# Side-chain chemistry at a nanobody interface with acylphosphatase

A surface that mixes small polar residues, lysines and scattered hydrophobic groups poses a double problem: a binder must cover the nonpolar atoms while replacing the hydrogen bonds that polar atoms would otherwise make with water. The site studied here, on acylphosphatase from Lactobacillales, presented such a mixture along a helix and the neighbouring strands.

Target sequence: MKNYKIIVFGTVQGVGFRYTTKAIADNMGIKGIVRNQSDGTVYIEAQGNSLLLSQFISSIKAPKNPFAKVTKIDVSEIPVKTYNDFSVTY

Starting nanobody sequence: EVQLVESGGGVVQPGRSLRLSCAASGFTLSRSDMHWVRQAPGKGLEWIGNIFGKDFEVYNPSLKSLVTISRDDSTNTLYLQMNSLRAEDTAIYYCARAESYGARFEYWGKGTLVTVSS

Co-folded model of the target and the binder:
């Protein structure tokens, strides 16, 4: 069980990216959060096993939405937390 | 027929570097989400990192400073460069292609064994 802090750069705000991210996480059984940040990036915490998290990153990295574009992802490990679900926060 | 064949494993001393290769056939690497994954003796699978498209790599943060993934499109070959090898890096190393939907690795290589021992 790992928890990743993921910072997503690109055209990722105002294009439905957070809600798409939640849908992907819910489908995979990943728990955590997603929110916009004031610098235009998207902040994600995603908790799961290592292989599942790799697949989650691959899915968000190439969004199918033509208005969203990911140009960079920063990943770091954070302590495991308790989450009830994967939620969009503010 | 999709095939992935890893090579370049063997016994190496701690502190040394090693480059693993993954020869792909039946598909084009540059259009695929390719991963390196390893399994140490008696342990589960550990993700190392991926490469998808042009120069877009994401790494397991615990390994980020020790590994580099690259691809040679002219030979359709994926590489894993490992530096400053430690005994804990002893594992079978696999390359894998992720399916575009459903978040699973659909094709795996046979693996190549790396043993880090003095």
């Amino acid at each position: 069980m790992k928890n990743y802090k993921i910072i997503v750069f690109g055209t990722v705000q105002g294009v439905g990216f957070r809600y798409t991210t939640k849908a992907i996480a819910d489908n995979m059984g990943i728990k955590g959060i997603v929110r916009n940040q004031s610098d235009g990036t998207v902040y994600i915490e995603a908790q799961g096993n290592s292989l599942l998290l790799s697949q989650f990153i691959s899915s968000i990295k190439a969004p199918k939405n033509p208005f969203a574009k990911v140009t960079k992802i920063d990943v770091s490990e954070i302590p495991v937390k308790t989450y009830n679900d994967f939620s969009v926060t503010y | 027929e999709v095939q992935l064949v890893e090579s370049g494993g063997g016994v190496v001393q701690p502190g040394r570097s090693l480059r693993l290769s993954c020869a792909a056939s039946g598909f084009t690497l540059s259009r695929s989400d390719m991963h390196w994954v390893r399994q140490a003796p008696g342990k589960g699978l550990e993700w190392i990192g991926n490469i998808f498209g042009k120069d877009f790599e994401v790494y397991n943060p615990s390994l980020k400073s020790l590994v580099t993934i690259s691809r040679d499109d002219s030979t359709n070959t994926l590489y894993l460069q490992m530096n400053s090898l430690r005994a804990e890096d002893t594992a079978i190393y696999y390359c894998a292609r992720a399916e575009s939907y459903g978040a699973r690795f659909e094709y795996w290589g046979k693996g190549t064994l790396v043993t880090v021992s003095s």

All structures and effects on binding described here came from computational prediction, and none was measured experimentally. Numbering is sequential along each chain rather than by an antibody scheme, and residues belong to the binder unless assigned to the target.

In the starting model, all three complementarity-determining regions (CDRs) met the target helix. Framework residue W47 lay against target Y4, S54 and I57, and framework P61 against target Y4, V75, S76 and E77. Each variant was made from the running best and compared with it.

## 1. F105S

F105 in CDR3, which rested against target L51 and Q55, was changed to serine. The variant ranked lower, and the starting design was retained. No reliable bound arrangement emerged, but a small hydroxyl side chain would probably leave the target leucine poorly covered.

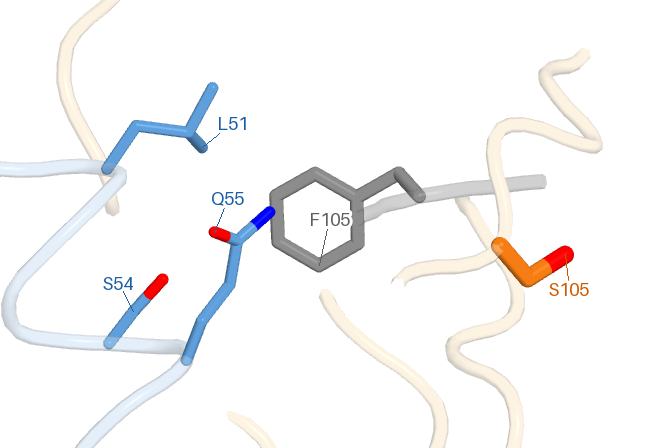
F105S is shown with the variant laid onto the earlier design's pose, the old side chain in gray, the new one in orange and target L51, S54 and Q55 in blue. Each close-up shows one of several predicted models, with close polar atoms joined by dashes; the text goes by what most predictions agree on, which may be fewer bonds.

## 2. Y101I

Isoleucine replaced Y101, a CDR3 residue that only grazed target K64. Predicted binding was essentially unchanged, and tyrosine was kept. Isoleucine made the same marginal contact, and although some contacts shifted elsewhere, the result suggested that the ring and hydroxyl contributed little.

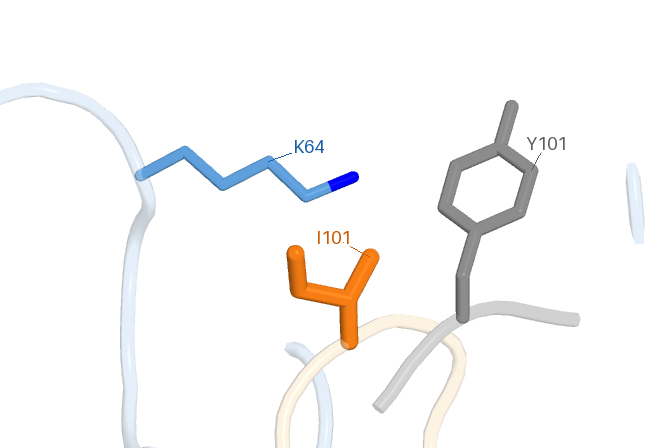
Y101I is shown beside target K64.

## 3. F105R

F105, lying against target L51 and Q55, was changed to arginine. This variant was predicted to bind far more weakly and was discarded. The model could not place it reliably. Length alone was evidently insufficient, perhaps because a charged group is costly to bury beside a leucine.

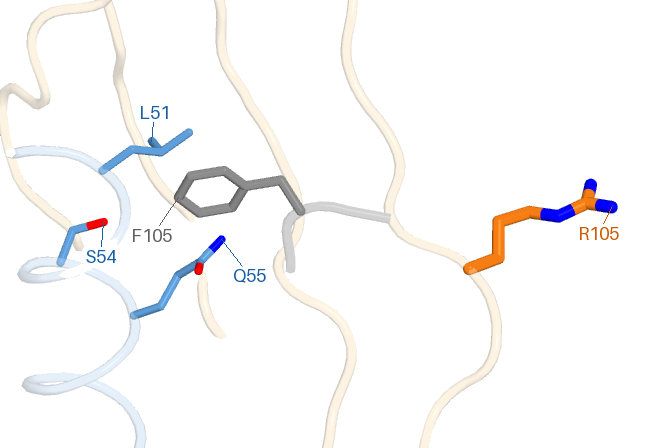
F105R is shown near target L51, S54 and Q55, with the variant superimposed on the earlier design's pose.

## 4. G102S

G102 in CDR3, which had no consistent contact with the target, became serine. The change was expected to enhance affinity and entered the running best. S102 only brushed target M28 and S59. Elsewhere, F56 gained contact with target T71, while H35 lost its packing against target S54 and A103 its backbone hydrogen bond to target Q55. These exchanges offered no clear explanation, though serine may have limited the loop's flexibility.

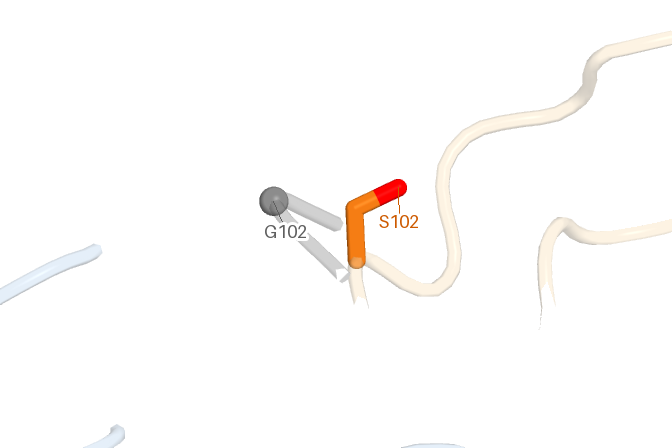
G102S is shown with no target residue near enough to be drawn.

## 5. F56L and R104G

Leucine replaced F56 in CDR2, and glycine replaced R104 in CDR3. F56 had contacted target K61 and V70 through I73, with a backbone hydrogen bond to that lysine, whereas R104 scarcely reached target Q55. The pair ranked far lower and was dropped. No dependable complex was obtained, and either reduced packing or a looser CDR3 could have been responsible.

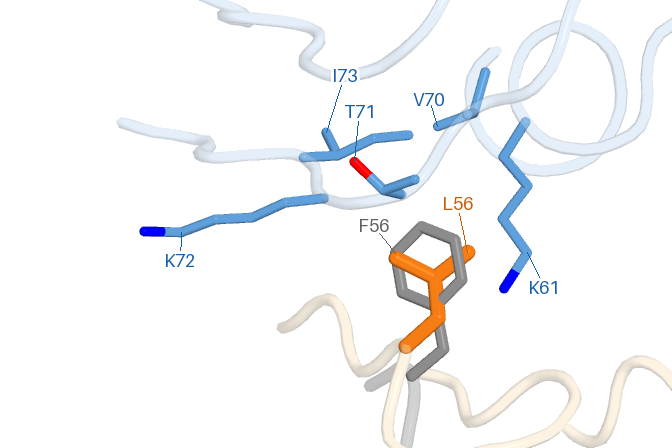
F56L is shown with target K61 and V70 through I73.

## 6. G53P

Proline replaced G53, a CDR2 residue without a persistent target contact. The variant was predicted to bind much more tightly and became the running best, with S102 retained. Proline made no lasting contact either, but F52 now packed against target S58, and W47 against target S50 and L51. The F56 backbone hydrogen bond and V58 packing at target K61 were lost, as was Y101 packing at target K64. Because proline restricts backbone rotation, it may have held CDR2 in a shape that seated the binder better.

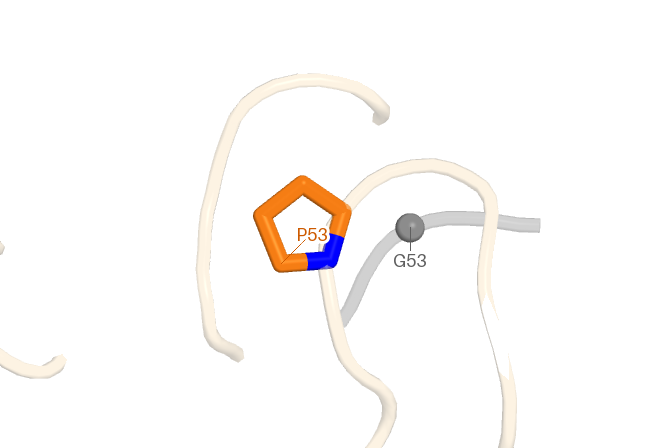
G53P is shown without target residues, none being close enough to draw.

## 7. F56E and S102G

F56, then touching target K61, T71, K72 and I73, became glutamate, while S102, in faint contact with target S59, reverted to glycine. By the model, the variant was far less likely to bind, and neither change was kept. E56 formed a salt bridge with target K61, lay against target K72 and hydrogen-bonded to the backbone of target I73; G102 still grazed target S59. The polar interactions may have been a poor exchange for the ring's packing, although the reversion could also have contributed.

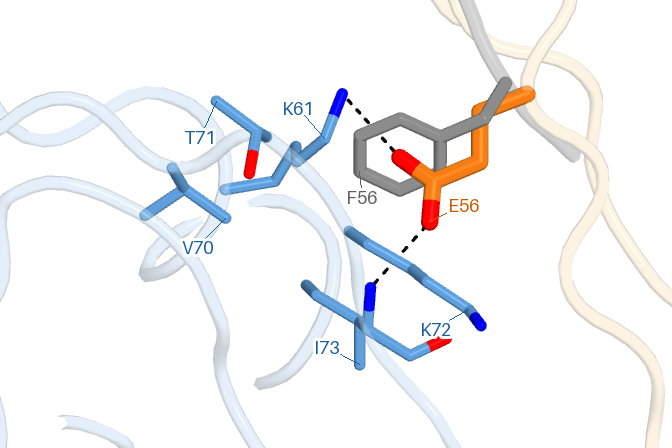
F56E is shown among target K61 and V70 through I73.

## 8. D33K and S100R

Lysine replaced D33 in CDR1, a hydrogen-bond partner of target S58, and arginine replaced S100 in CDR3, which lightly touched target A62. The combination was expected to reduce affinity and was set aside. K33 hydrogen-bonded to target S58, including its backbone, while R100 found no steady partner. New hydrogen bonds appeared elsewhere, but W47 lost contact with target L51 and A103 with target S58. Added positive charge near the target's lysines may have been unfavourable, though neither change was isolated.

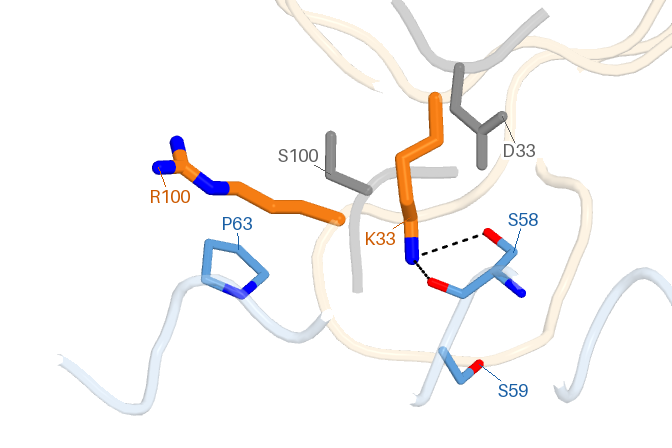
D33K and S100R are shown with target S58, S59 and P63.

## 9. F56Q

F56 alone was changed to glutamine, removing the ring that spanned target K61, T71, K72 and I73. The variant ranked lower, so phenylalanine stayed. Q56 hydrogen-bonded to the backbone of target I73 but packed only against target K72. The new bond apparently did not repay the loss of broad surface contact.

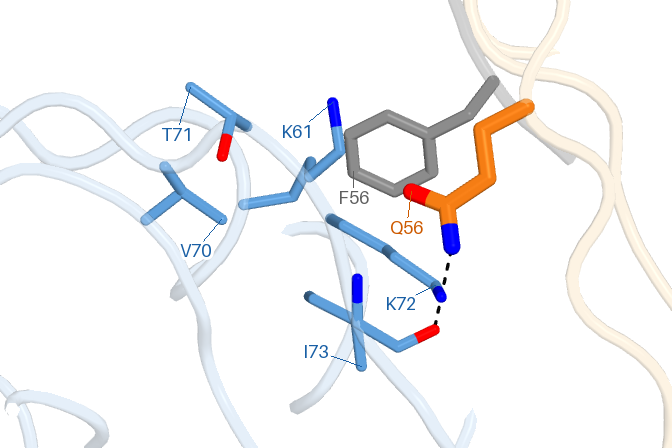
F56Q is shown against target K61 and V70 through I73.

## 10. F56L

The same phenylalanine, in contact with target K61, T71, K72 and I73, was next changed to leucine on its own. Predicted affinity fell sharply, and the running best stood. L56 reached only the two target lysines, and W47 lost contact with target L51. Hydrophobicity alone therefore seemed inadequate: leucine offered neither the flat face of phenylalanine nor the hydrogen bond that may have partly compensated in glutamine.

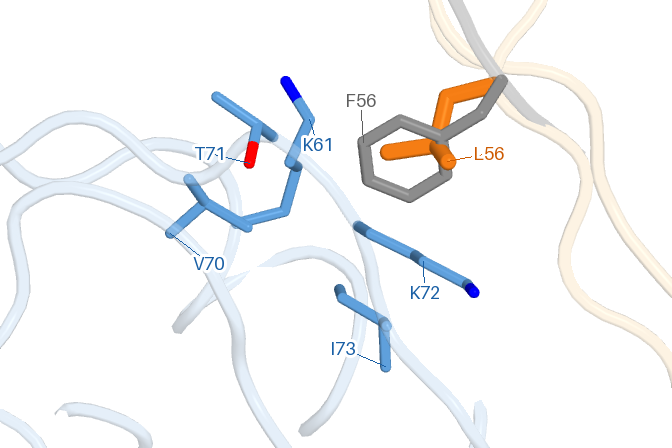
The single change F56L is shown with target K61 and V70 through I73.

## 11. F52Y and F105S

Tyrosine replaced F52 in CDR2, which lay against target S58 and K61, and serine replaced F105, which covered target L51. This variant was predicted to bind far more weakly and was not pursued. Its position on the target was uncertain. F105S had already ranked lower in an earlier background, so the tyrosine's share could not be judged from this pair.

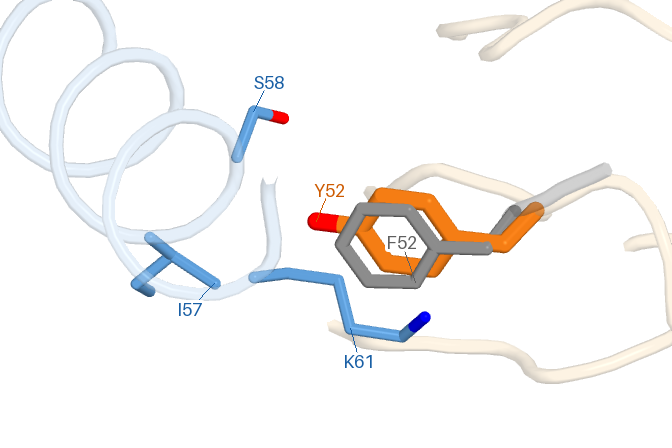
F52Y is shown near target I57, S58 and K61, with the variant overlaid on the earlier design's pose.

## 12. A103H

A103 in CDR3, which sat against target Q55 and S58, was enlarged to histidine. The ranking stayed about level, and alanine was retained. H103 contacted target S58 and S59, while H35 lost its hydrogen bond to target S58. The position appeared to have room for a larger side chain without profiting from it.

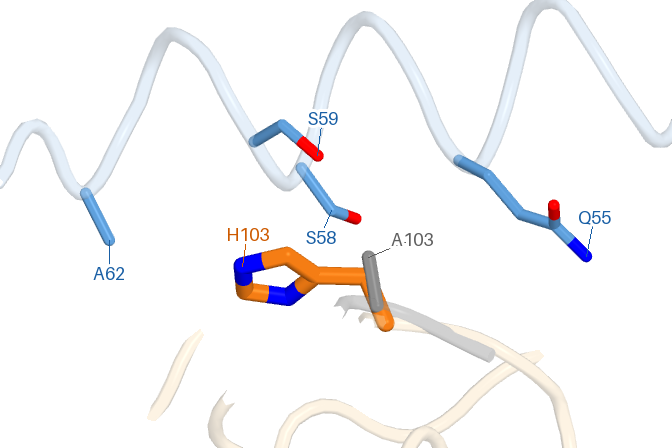
A103H is shown beside target Q55, S58, S59 and A62.

## 13. F52Y

F52, packed against target S58 and K61, was changed to tyrosine with no accompanying change. The variant ranked far lower and was rejected. No well-defined complex was predicted. Since the only addition was a hydroxyl, the ring probably occupied a space too tight for that group or lacking a hydrogen-bond partner for it.

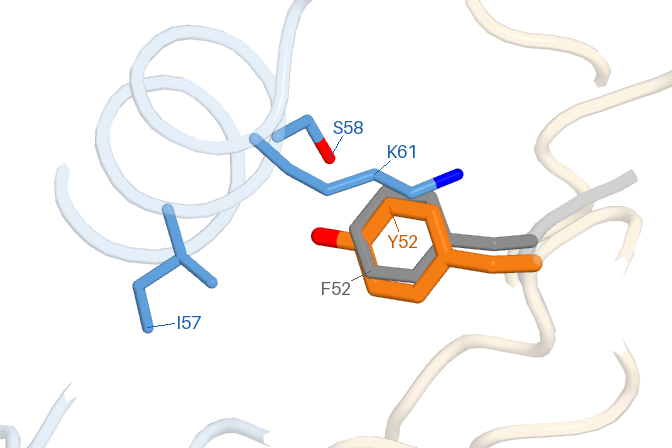
F52Y is shown with target I57, S58 and K61.

## 14. D55Y

D55 in CDR2, which formed a salt bridge with target K61, became tyrosine. The change was expected to reduce affinity greatly, and aspartate was kept. Y55 made no sustained contact with the target. The likely cost was the charge pair, which had complemented the packing of F52 and F56 around the same lysine.

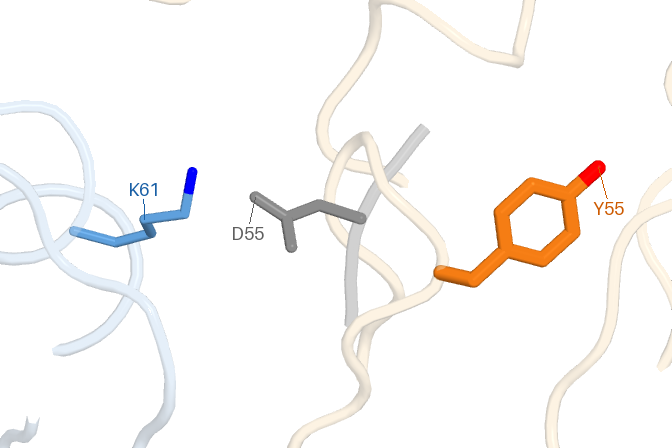
D55Y is shown next to target K61.

## 15. R31E and F105M

Glutamate replaced R31 in CDR1, which had no regular target contact, and methionine replaced F105, which rested on target L51. The variant was predicted to bind more tightly, and both changes joined the running best. E31 likewise had no steady partner, M105 lightly touched target L51 and S54, and the S102 backbone gained a hydrogen bond to target Q55. Methionine, flexible but nonpolar unlike serine or arginine, may have let CDR3 settle, or glutamate may have suited the target's lysines at a distance. The two contributions were not separated.

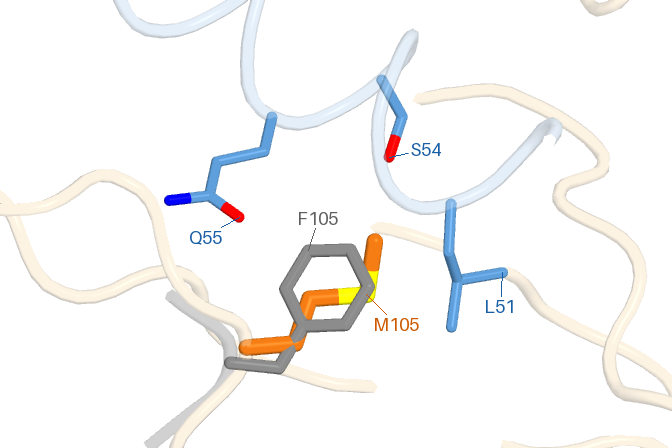
F105M is shown with target L51, S54 and Q55.

## 16. R104P and M105F

R104, which skimmed target Q55, became proline, and M105, in light contact with target L51 and S54, returned to phenylalanine. The pair ranked far lower and was not carried forward. P104 still grazed target Q55, and F105 packed against target L51 and Q55. However, the backbone hydrogen bonds from Y101 to target K64 and from S102 to target Q55 disappeared, along with A103 packing at target S58. These losses suggested a distorted CDR3, to which either change could have contributed.

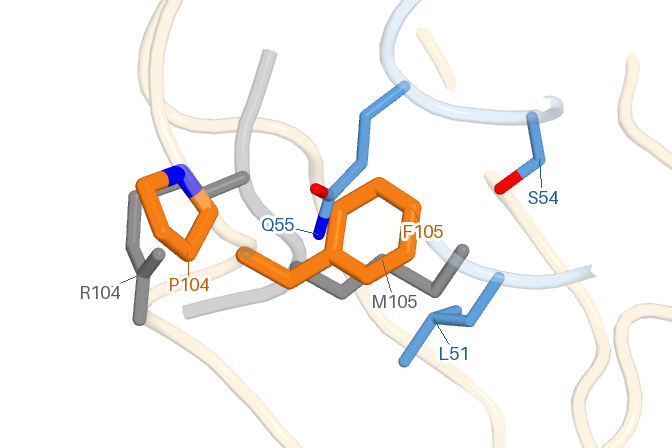
R104P and M105F are shown near target L51, S54 and Q55.

## 17. H35L and V58F

Leucine replaced H35 in CDR1, which just reached target S54 and S58, and phenylalanine replaced V58 in CDR2, which nestled against target I57 and V75. By the model, binding became much less likely, and the running best was unchanged. No reliable placement was found. The ring may have crowded a space suited to valine, or the polar histidine may have been missed beside the target serines.

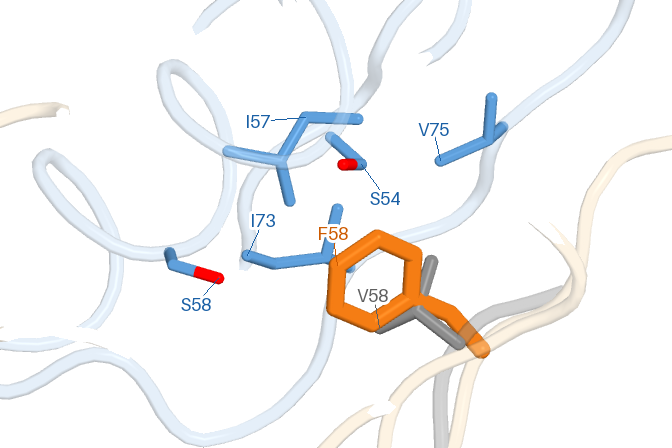
V58F is shown with target S54, I57, S58, I73 and V75.

## 18. F52L and F56M

F52, against target S58 and K61, became leucine, and F56, against target K61, T71, K72 and I73, became methionine. Far weaker binding was predicted, and the variant was discarded. Its contacts could not be assigned with any certainty. The result was consistent with a preference for flat rings around target K61, although it did not distinguish between the two positions.

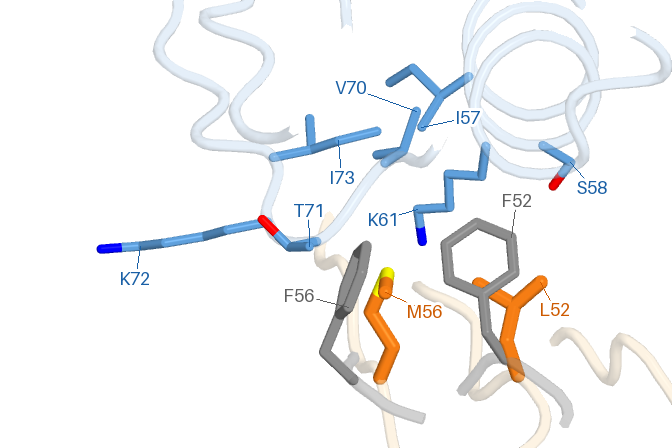
F52L and F56M are shown with target I57, S58, K61 and V70 through I73.

## The resulting design and the preferences of the site

The best design overall was variant 15, which carried R31E, G53P, G102S and F105M and ranked far higher than the starting nanobody.

Final sequence: EVQLVESGGGVVQPGRSLRLSCAASGFTLSESDMHWVRQAPGKGLEWIGNIFPKDFEVYNPSLKSLVTISRDDSTNTLYLQMNSLRAEDTAIYYCARAESYSARMEYWGKGTLVTVSS

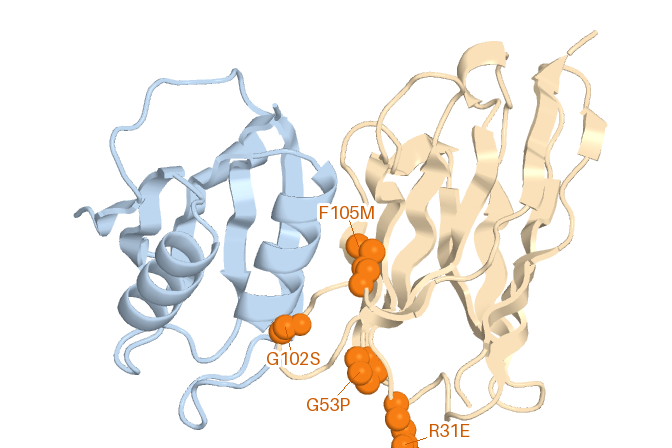
The whole final complex is shown with the target in pale blue, the binder in pale orange and the side chains that differ from the start as orange spheres.

The predictions favoured a binder that surrounded target K61 with CDR2: phenylalanine at 52, an acidic residue at 55 for the salt bridge, and phenylalanine at 56 reaching across to target T71, K72 and I73. Nonpolar L45, W47, V58 and P61 covered the patch containing target Y4, L51, I57 and V75, although none of these binder positions was varied alone. Hydrogen bonds joined D33 to target S58, and the backbones of Y101 and S102 to target K64 and Q55, respectively.

Loop shape also appeared to matter, since proline at 53 and serine at 102 each ranked above glycine despite little or no direct contact when introduced. Position 105 seemed to prefer a sizeable nonpolar side chain, with methionine favoured in combination with E31, whereas 101 tolerated isoleucine and 103 histidine.

The predictions argued against tyrosine at 52 or 55, a nonaromatic residue at 56, and serine or arginine at 105. Positive charges at 33 and 100, H35L with V58F, and R104P with M105F were disfavoured as pairs. Overall, they favoured preserving the aromatic and charged contacts around target K61 while adjusting the loop residues that supported the interface.